# Mutating a nanobody against an ECF sigma factor

A lone tryptophan sits at one end of a helical surface on the target, an ECF-subfamily RNA polymerase sigma-70 factor from Sphingobacteriaceae. From there the site runs across leucines and phenylalanines to a cluster of acidic side chains. Every structure and outcome described here is computed, and none comes from a measurement.

Target sequence: MSIQSENIDVVSGLRQGKNHALTILFDRYFTSLCHFATRLVQDSEDAKDIVLVTFNKLWNSRENFHSEQNIKSFLYIAVKNACFDFLKVNGRRLAHHESFSTLDEINEGDFELRQVETELLRKIYEEAAKLPEKCRKVFELTYLEELNSSEIAQQLNISISNVTSQRARAIQLLKIALLDQDLLFFYFLLLTLNRKV

Starting nanobody (VHH): QVQLQESGGGLVQAGGSLRLSCAASGTISDSLVMGWYRQAPGKERELVAGILVGGLTFYADSVKGRFTISRDNAKNTVYLQMNSLKPEDTAVYYCAVTDPGRLYSSRGAQYWGQGTQVTVSS

Modelled complex:
Amino acid sequence: MSIQSENIDVVSGLRQGKNHALTILFDRYFTSLCHFATRLVQDSEDAKDIVLVTFNKLWNSRENFHSEQNIKSFLYIAVKNACFDFLKVNGRRLAHHESFSTLDEINEGDFELRQVETELLRKIYEEAAKLPEKCRKVFELTYLEELNSSEIAQQLNISISNVTSQRARAIQLLKIALLDQDLLFFYFLLLTLNRKV
Amino acid sequence: QVQLQESGGGLVQAGGSLRLSCAASGTISDSLVMGWYRQAPGKERELVAGILVGGLTFYADSVKGRFTISRDNAKNTVYLQMNSLKPEDTAVYYCAVTDPGRLYSSRGAQYWGQGTQVTVSS
Repeated sequence: MSIQSENIDVVSGLRQGKNHALTILFDRYFTSLCHFATRLVQDSEDAKDIVLVTFNKLWNSRENFHSEQNIKSFLYIAVKNACFDFLKVNGRRLAHHESFSTLDEINEGDFELRQVETELLRKIYEEAAKLPEKCRKVFELTYLEELNSSEIAQQLNISISNVTSQRARAIQLLKIALLDQDLLFFYFLLLTLNRKV
Repeated sequence: QVQLQESGGGLVQAGGSLRLSCAASGTISDSLVMGWYRQAPGKERELVAGILVGGLTFYADSVKGRFTISRDNAKNTVYLQMNSLKPEDTAVYYCAVTDPGRLYSSRGAQYWGQGTQVTVSS
């Protein structure tokens, strides 16, 4: 714990289980994450609860993070997914941009999330290009072109059970190829890519 | 089963201090958090302070800078140090164990204490 930059100290401190690292990250991101979540769930108390759960998840996964950008990406993706799950359980639709007169303040959160998703997609494409052809094609048709198993089976002239097994193989191979921090984002991204609102 | 017992309430002059304690008996899951709520006459119960995993503390805006939550894991006890008390702080204070996702919305604490009265006179 030398006098290195705050970003390096915070990431190492988090991995080592240092409470002050979590406090620094909380002070840094809590307000912006709450603004982002409130736009989605339209209730500031529910938004704060969602964000608190996300910091609990960050702490429990603390050994998986190797940069503050990884931590930021995790926090925004986890909050977005928790907001979607909250709305589904409560039978509510996502808030429209028309409902918020302060969209300029909220747009920073959306921009950060989009940048995170773009970077993760690039990493996934890079590793997916190394997959064997059959499982690569099934992965791409599933997650990038959003086809269902029947459509994929017809397009590739294979059985639906073969589609299912090739998809599972693609995911298994990507789990092996991705670093631990990228694997965490990979699971969150798969949920995002296949989600319809 | 978890039982919670609050202590340390009482009557105090405005500007004074009190320290509340909450002793927990039984085993509390690592996934649960402990916090303090209060309920003034004729008002809804509100979150005052909480302490999360990793020792992260958080406070209602109305008490931030005046109140401090702390935990002694060896004694299974949570404390609320209340400084610069105001008449508006008059309430029954409750210790609670709850799911982190239900702290601010005030829904569904799993265990509540009996409460301790804090009265701040002007």

Residues are numbered sequentially along each chain, not by an antibody scheme. At the start, the binder's CDR2 lies against target Asn19, Phe26, Leu52, Asn56 and Trp59, while CDR3 meets the acidic end, around target Glu45, Asp46 and Asp49. Each mutant is made from the running best, initially this starting design, and compared with it.

## L103G

Predicted affinity decreases sharply with L103G in CDR3. Binder Leu103 rests against target Leu52 and hydrogen-bonds through its backbone to target Asp49, whereas the mutant cannot be placed reliably. Glycine probably both removes packing and loosens the loop.

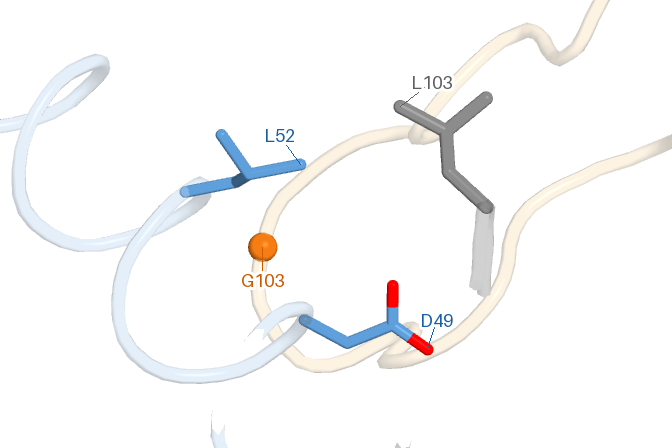
L103G laid onto the earlier pose, with the old side chain gray, the new residue orange, and target Asp49 and Leu52 blue. The close-ups each come from a single predicted structure, whose polar contacts are dashed; a bond that most other predictions lack is treated as absent in the text.

## V53L

In CDR2, V53L is predicted to be harmless but brings no gain, so it is not kept. Binder Val53 packs against target Asn56 and Trp59, while the longer leucine only grazes Asn56. That packing seems to count for little in this background.

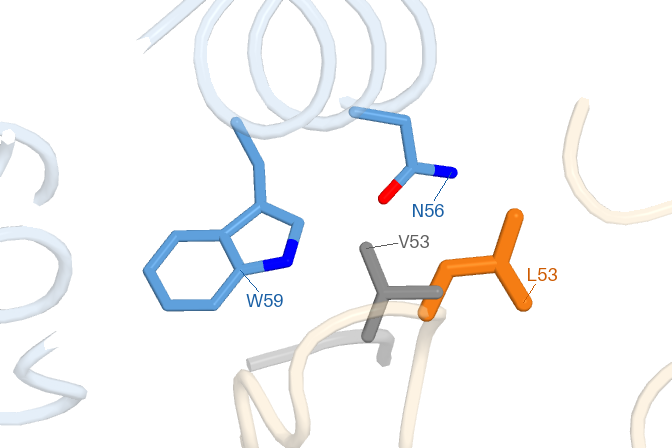
V53L beside target Asn56 and Trp59.

## G101S+S105L

Computed binding goes far down with the CDR3 pair G101S+S105L. Binder Gly101 only brushes the target, but Ser105 hydrogen-bonds to target Asp49 through both backbone and hydroxyl. The mutant has no dependable pose. Putting a hydrocarbon beside a carboxylate is a plausible cause, though neither mutation is tested alone.

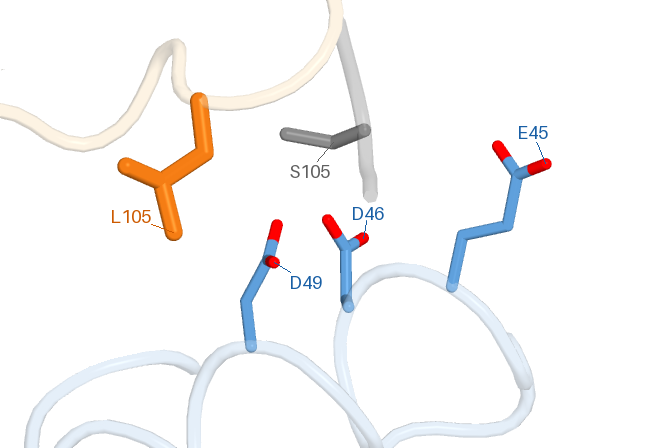
S105L laid onto the earlier pose, near target Glu45, Asp46 and Asp49.

## R102Q

R102Q leaves predicted affinity about the same and is set aside. Arginine and glutamine at this CDR3 position both just skim target Asp49, so the positive charge appears dispensable.

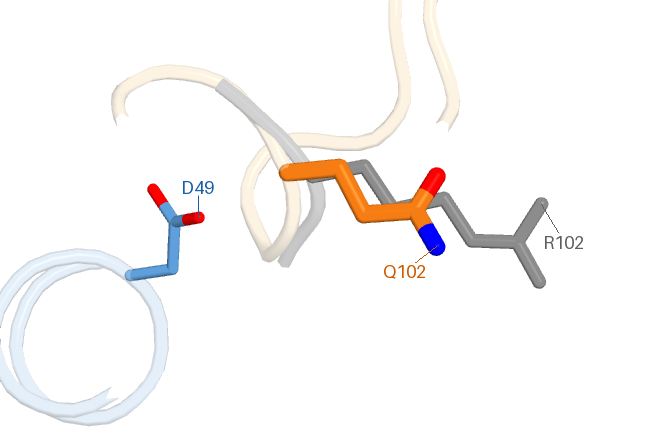
R102Q next to target Asp49.

## R107H

With R107H, computed binding holds steady, and the starting design remains the running best. Arg107 in CDR3 forms a salt bridge with target Asp46, while histidine makes no lasting contact. Surface salt bridges often contribute little because water competes for both charges, which may apply here.

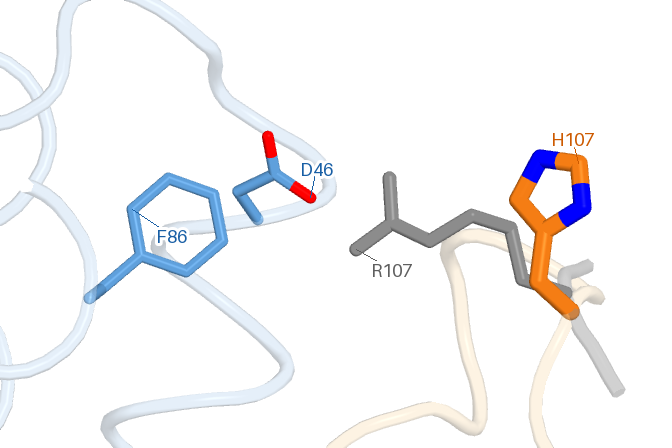
R107H with target Asp46 and Phe86.

## G54S

Predicted affinity increases with G54S, which becomes the running best. The CDR2 serine keeps glycine's backbone hydrogen bond to target Asn19 and adds packing against target Trp59. Touching that broad ring may outweigh the contacts lost nearby, between binder Leu52 and target Leu52 and between binder Val53 and target Asn56.

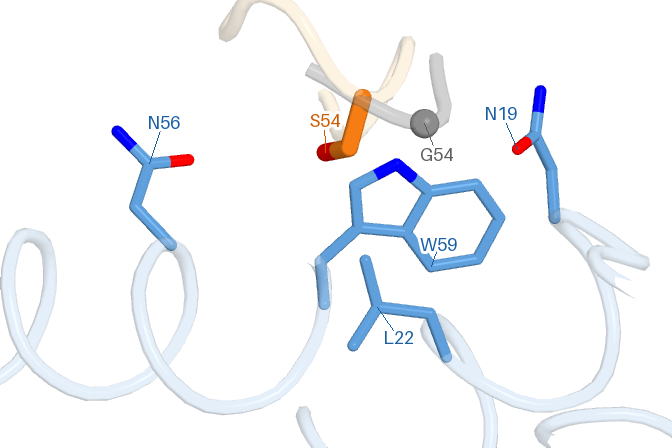
G54S among target Asn19, Leu22, Asn56 and Trp59.

## G55V

The G55V mutant is a poorer predicted binder. Gly55 in CDR2 hardly reaches target Asn19, whereas valine presses on Asn19 and Leu22. Other contacts form too, but binder Ser54 loses both its hydrogen bond and its hold on target Trp59. In this background the exchange apparently does not pay.

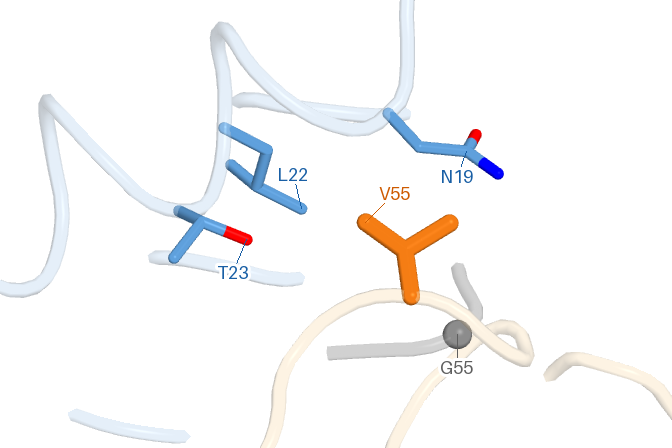
G55V facing target Asn19, Leu22 and Thr23.

## S54I

S54I is predicted to be very harmful. Isoleucine retains serine's contacts with target Asn19 and Trp59 and reaches target Leu22, which binder Leu56 no longer touches. A bulky, branched residue may crowd its CDR2 neighbour, although the contacts hardly explain so large a drop.

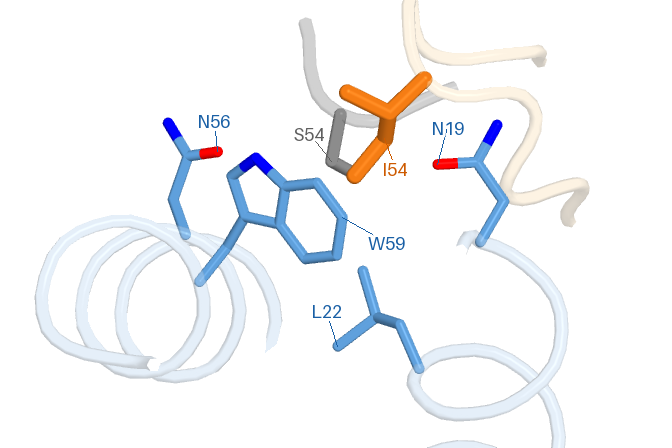
S54I with target Asn19, Leu22, Asn56 and Trp59.

## G55H+L56Y

Predicted affinity decreases steeply for G55H+L56Y in CDR2. Histidine leans on target Asn19, and tyrosine covers the same target residues as the leucine it replaces: Leu22, Thr23 and Phe26. These contacts do not account for the loss, and neither mutation can be singled out.

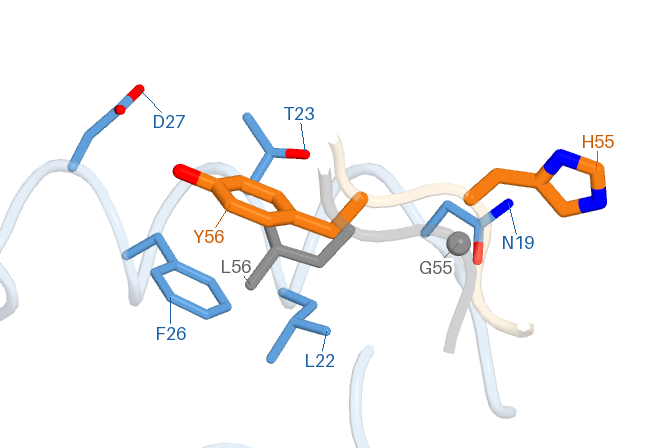
G55H+L56Y near target Asn19, Leu22, Thr23, Phe26 and Asp27.

## L56T

Computed binding goes down with L56T. Threonine hydrogen-bonds to target Thr23 and still touches Phe26, but gives up leucine's packing against target Leu22 and Thr23. On this largely nonpolar patch, a hydrogen bond seems a poor substitute for hydrophobic coverage.

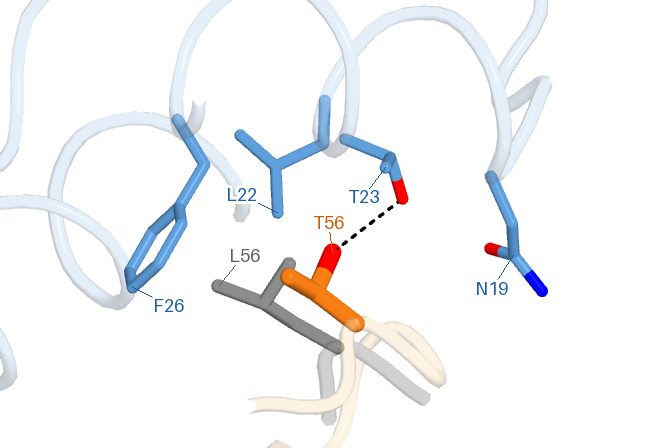
L56T beside target Asn19, Leu22, Thr23 and Phe26.

## L56I+Y104T

L56I+Y104T gives a far poorer predicted binder, with no trustworthy placement on the target. Beforehand, binder Leu56 covers the patch around target Phe26, while Tyr104 in CDR3 spans target Glu45, Lys48 and Leu52 and bonds to Asp49 through its backbone. Threonine probably cannot match the ring's reach, but isoleucine's different branching may also contribute.

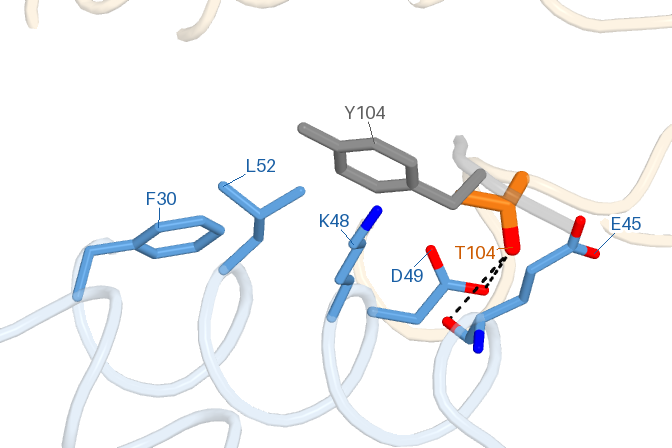
Y104T with target Phe30, Glu45, Lys48, Asp49 and Leu52.

## G55V+L103Y

Together, G55V+L103Y are predicted to be helpful, and both join G54S in the running best. Binder Val55 packs against target Asn19, and Tyr103 preserves leucine's contacts with target Asp49 and Leu52. Binder Ser54 again loses its contacts. However, target Asn56 gains a backbone hydrogen bond from Ser31 in CDR1 and packing from binder Leu52, while binder Val53 reaches target Leu22.

Since G55V alone lowers predicted affinity in the same background, Tyr103 makes the difference, perhaps by subtly reseating the binder. Whether it would help without Val55 is untested.

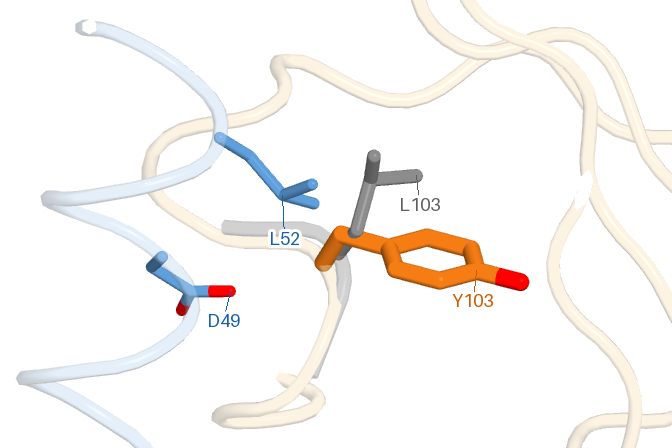
L103Y against target Asp49 and Leu52.

## V55I+G101L

Computed binding goes down heavily with V55I+G101L. Binder Ile55 extends beyond target Asn19 to Leu22 and Trp59, and binder Leu101 meets target Phe86, outside the original site. The binder shifts, losing its new contacts with target Asn56 and that of its Val53 with target Leu22. Added bulk in either loop could be responsible.

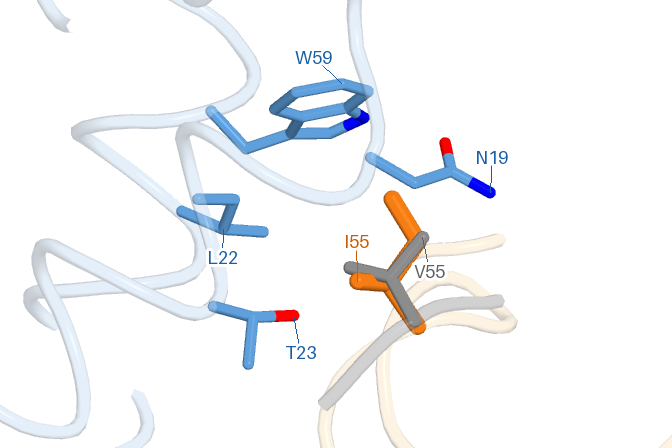
V55I among target Asn19, Leu22, Thr23 and Trp59.

## V53L on G54S+G55V+L103Y

Predicted affinity increases when V53L is made in this background, and the mutation is carried forward. Like valine, leucine contacts target Leu22 and Trp59. Nearby, binder Leu56 gains target Phe55, while binder Leu52 lets go of target Asn56. The earlier, neutral V53L mutant only grazed Asn56, so the intervening mutations probably position CDR2 to use a longer side chain.

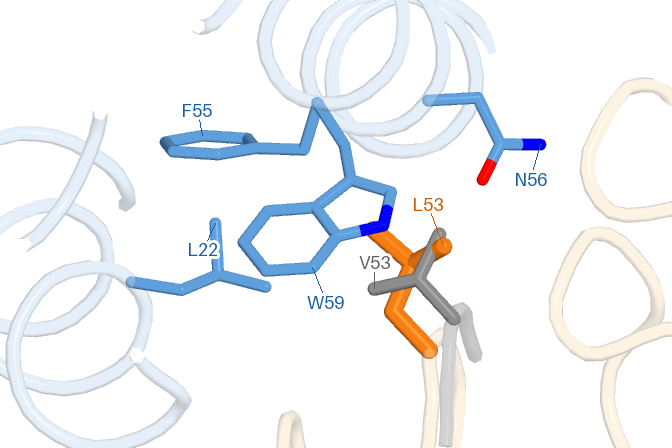
V53L with target Leu22, Phe55, Asn56 and Trp59.

## V55L

V55L is predicted to be harmful. In the running best, binder Val55 now touches target Asn19 and Leu22. Leucine does the same, and binder Leu52 regains target Asn56, so the contacts leave the decline unexplained.

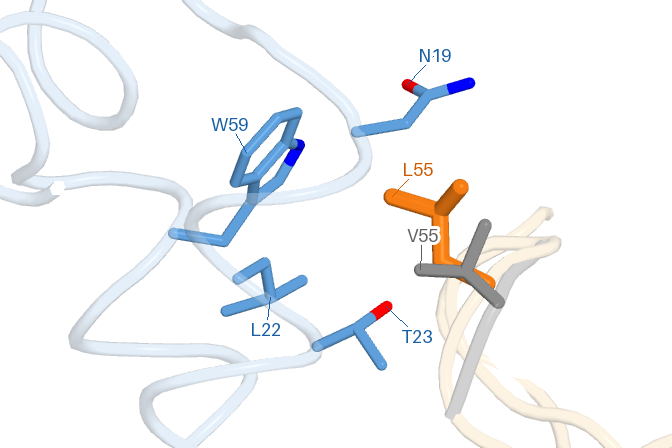
V55L near target Asn19, Leu22, Thr23 and Trp59.

## S105N

Computed binding is essentially unchanged by S105N, which is not kept. Asparagine preserves serine's hydrogen bonds to target Asp49 and adds one to Asp46, but no longer packs against Glu45. Either small polar residue seems to suit this acidic cluster.

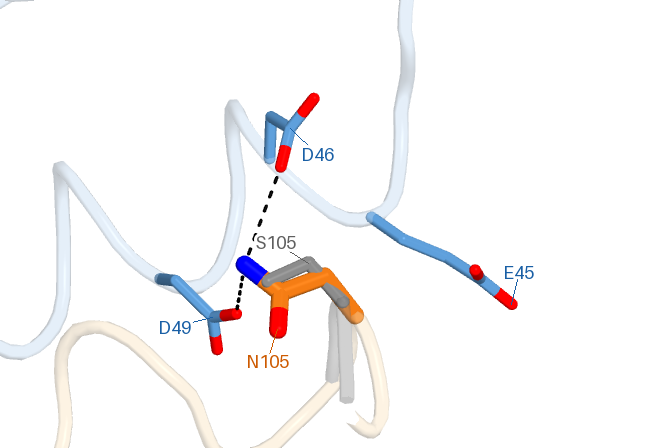
S105N facing target Glu45, Asp46 and Asp49.

## The resulting design

The best design overall is V53L+G54S+G55V+L103Y. It is a far better predicted binder than the start, and its interface is modelled with confidence.

Final sequence: QVQLQESGGGLVQAGGSLRLSCAASGTISDSLVMGWYRQAPGKERELVAGILLSVLTFYADSVKGRFTISRDNAKNTVYLQMNSLKPEDTAVYYCAVTDPGRYYSSRGAQYWGQGTQVTVSS

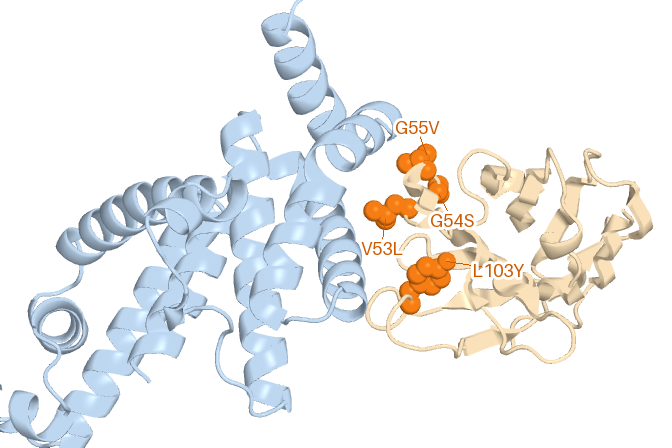
The final complex, with the target pale blue, the binder pale orange and the side chains of V53L+G54S+G55V+L103Y as orange spheres.

## What this target wants

At the acidic end, the predictions favor a CDR3 whose backbone at positions 103 to 105 hydrogen-bonds to target Asp49. Positions 103 and 104 suit large side chains that cover target Leu52, with tyrosine at both in the best design. Position 105 suits a small hydrogen-bond donor, serine or asparagine. Either arginine, at 102 or 107, appears replaceable.

Around target Leu22, Phe26 and Trp59, the predictions favor a mostly hydrophobic CDR2: leucine at 56, a small serine at 54, valine at 55 when paired with Tyr103, and leucine at 53 once those are in place. Binder Leu52, Phe58 and Pro100 add packing on target Leu52, and the backbone of binder Ser31 bonds to target Asn56.

They disfavor glycine at binder position 103, isoleucine at 54, leucine at 55 and threonine at 56. Replacing Gly101, shrinking Tyr104, making 105 hydrophobic and putting rings at 55 and 56 also look risky, though that evidence comes only from paired mutations.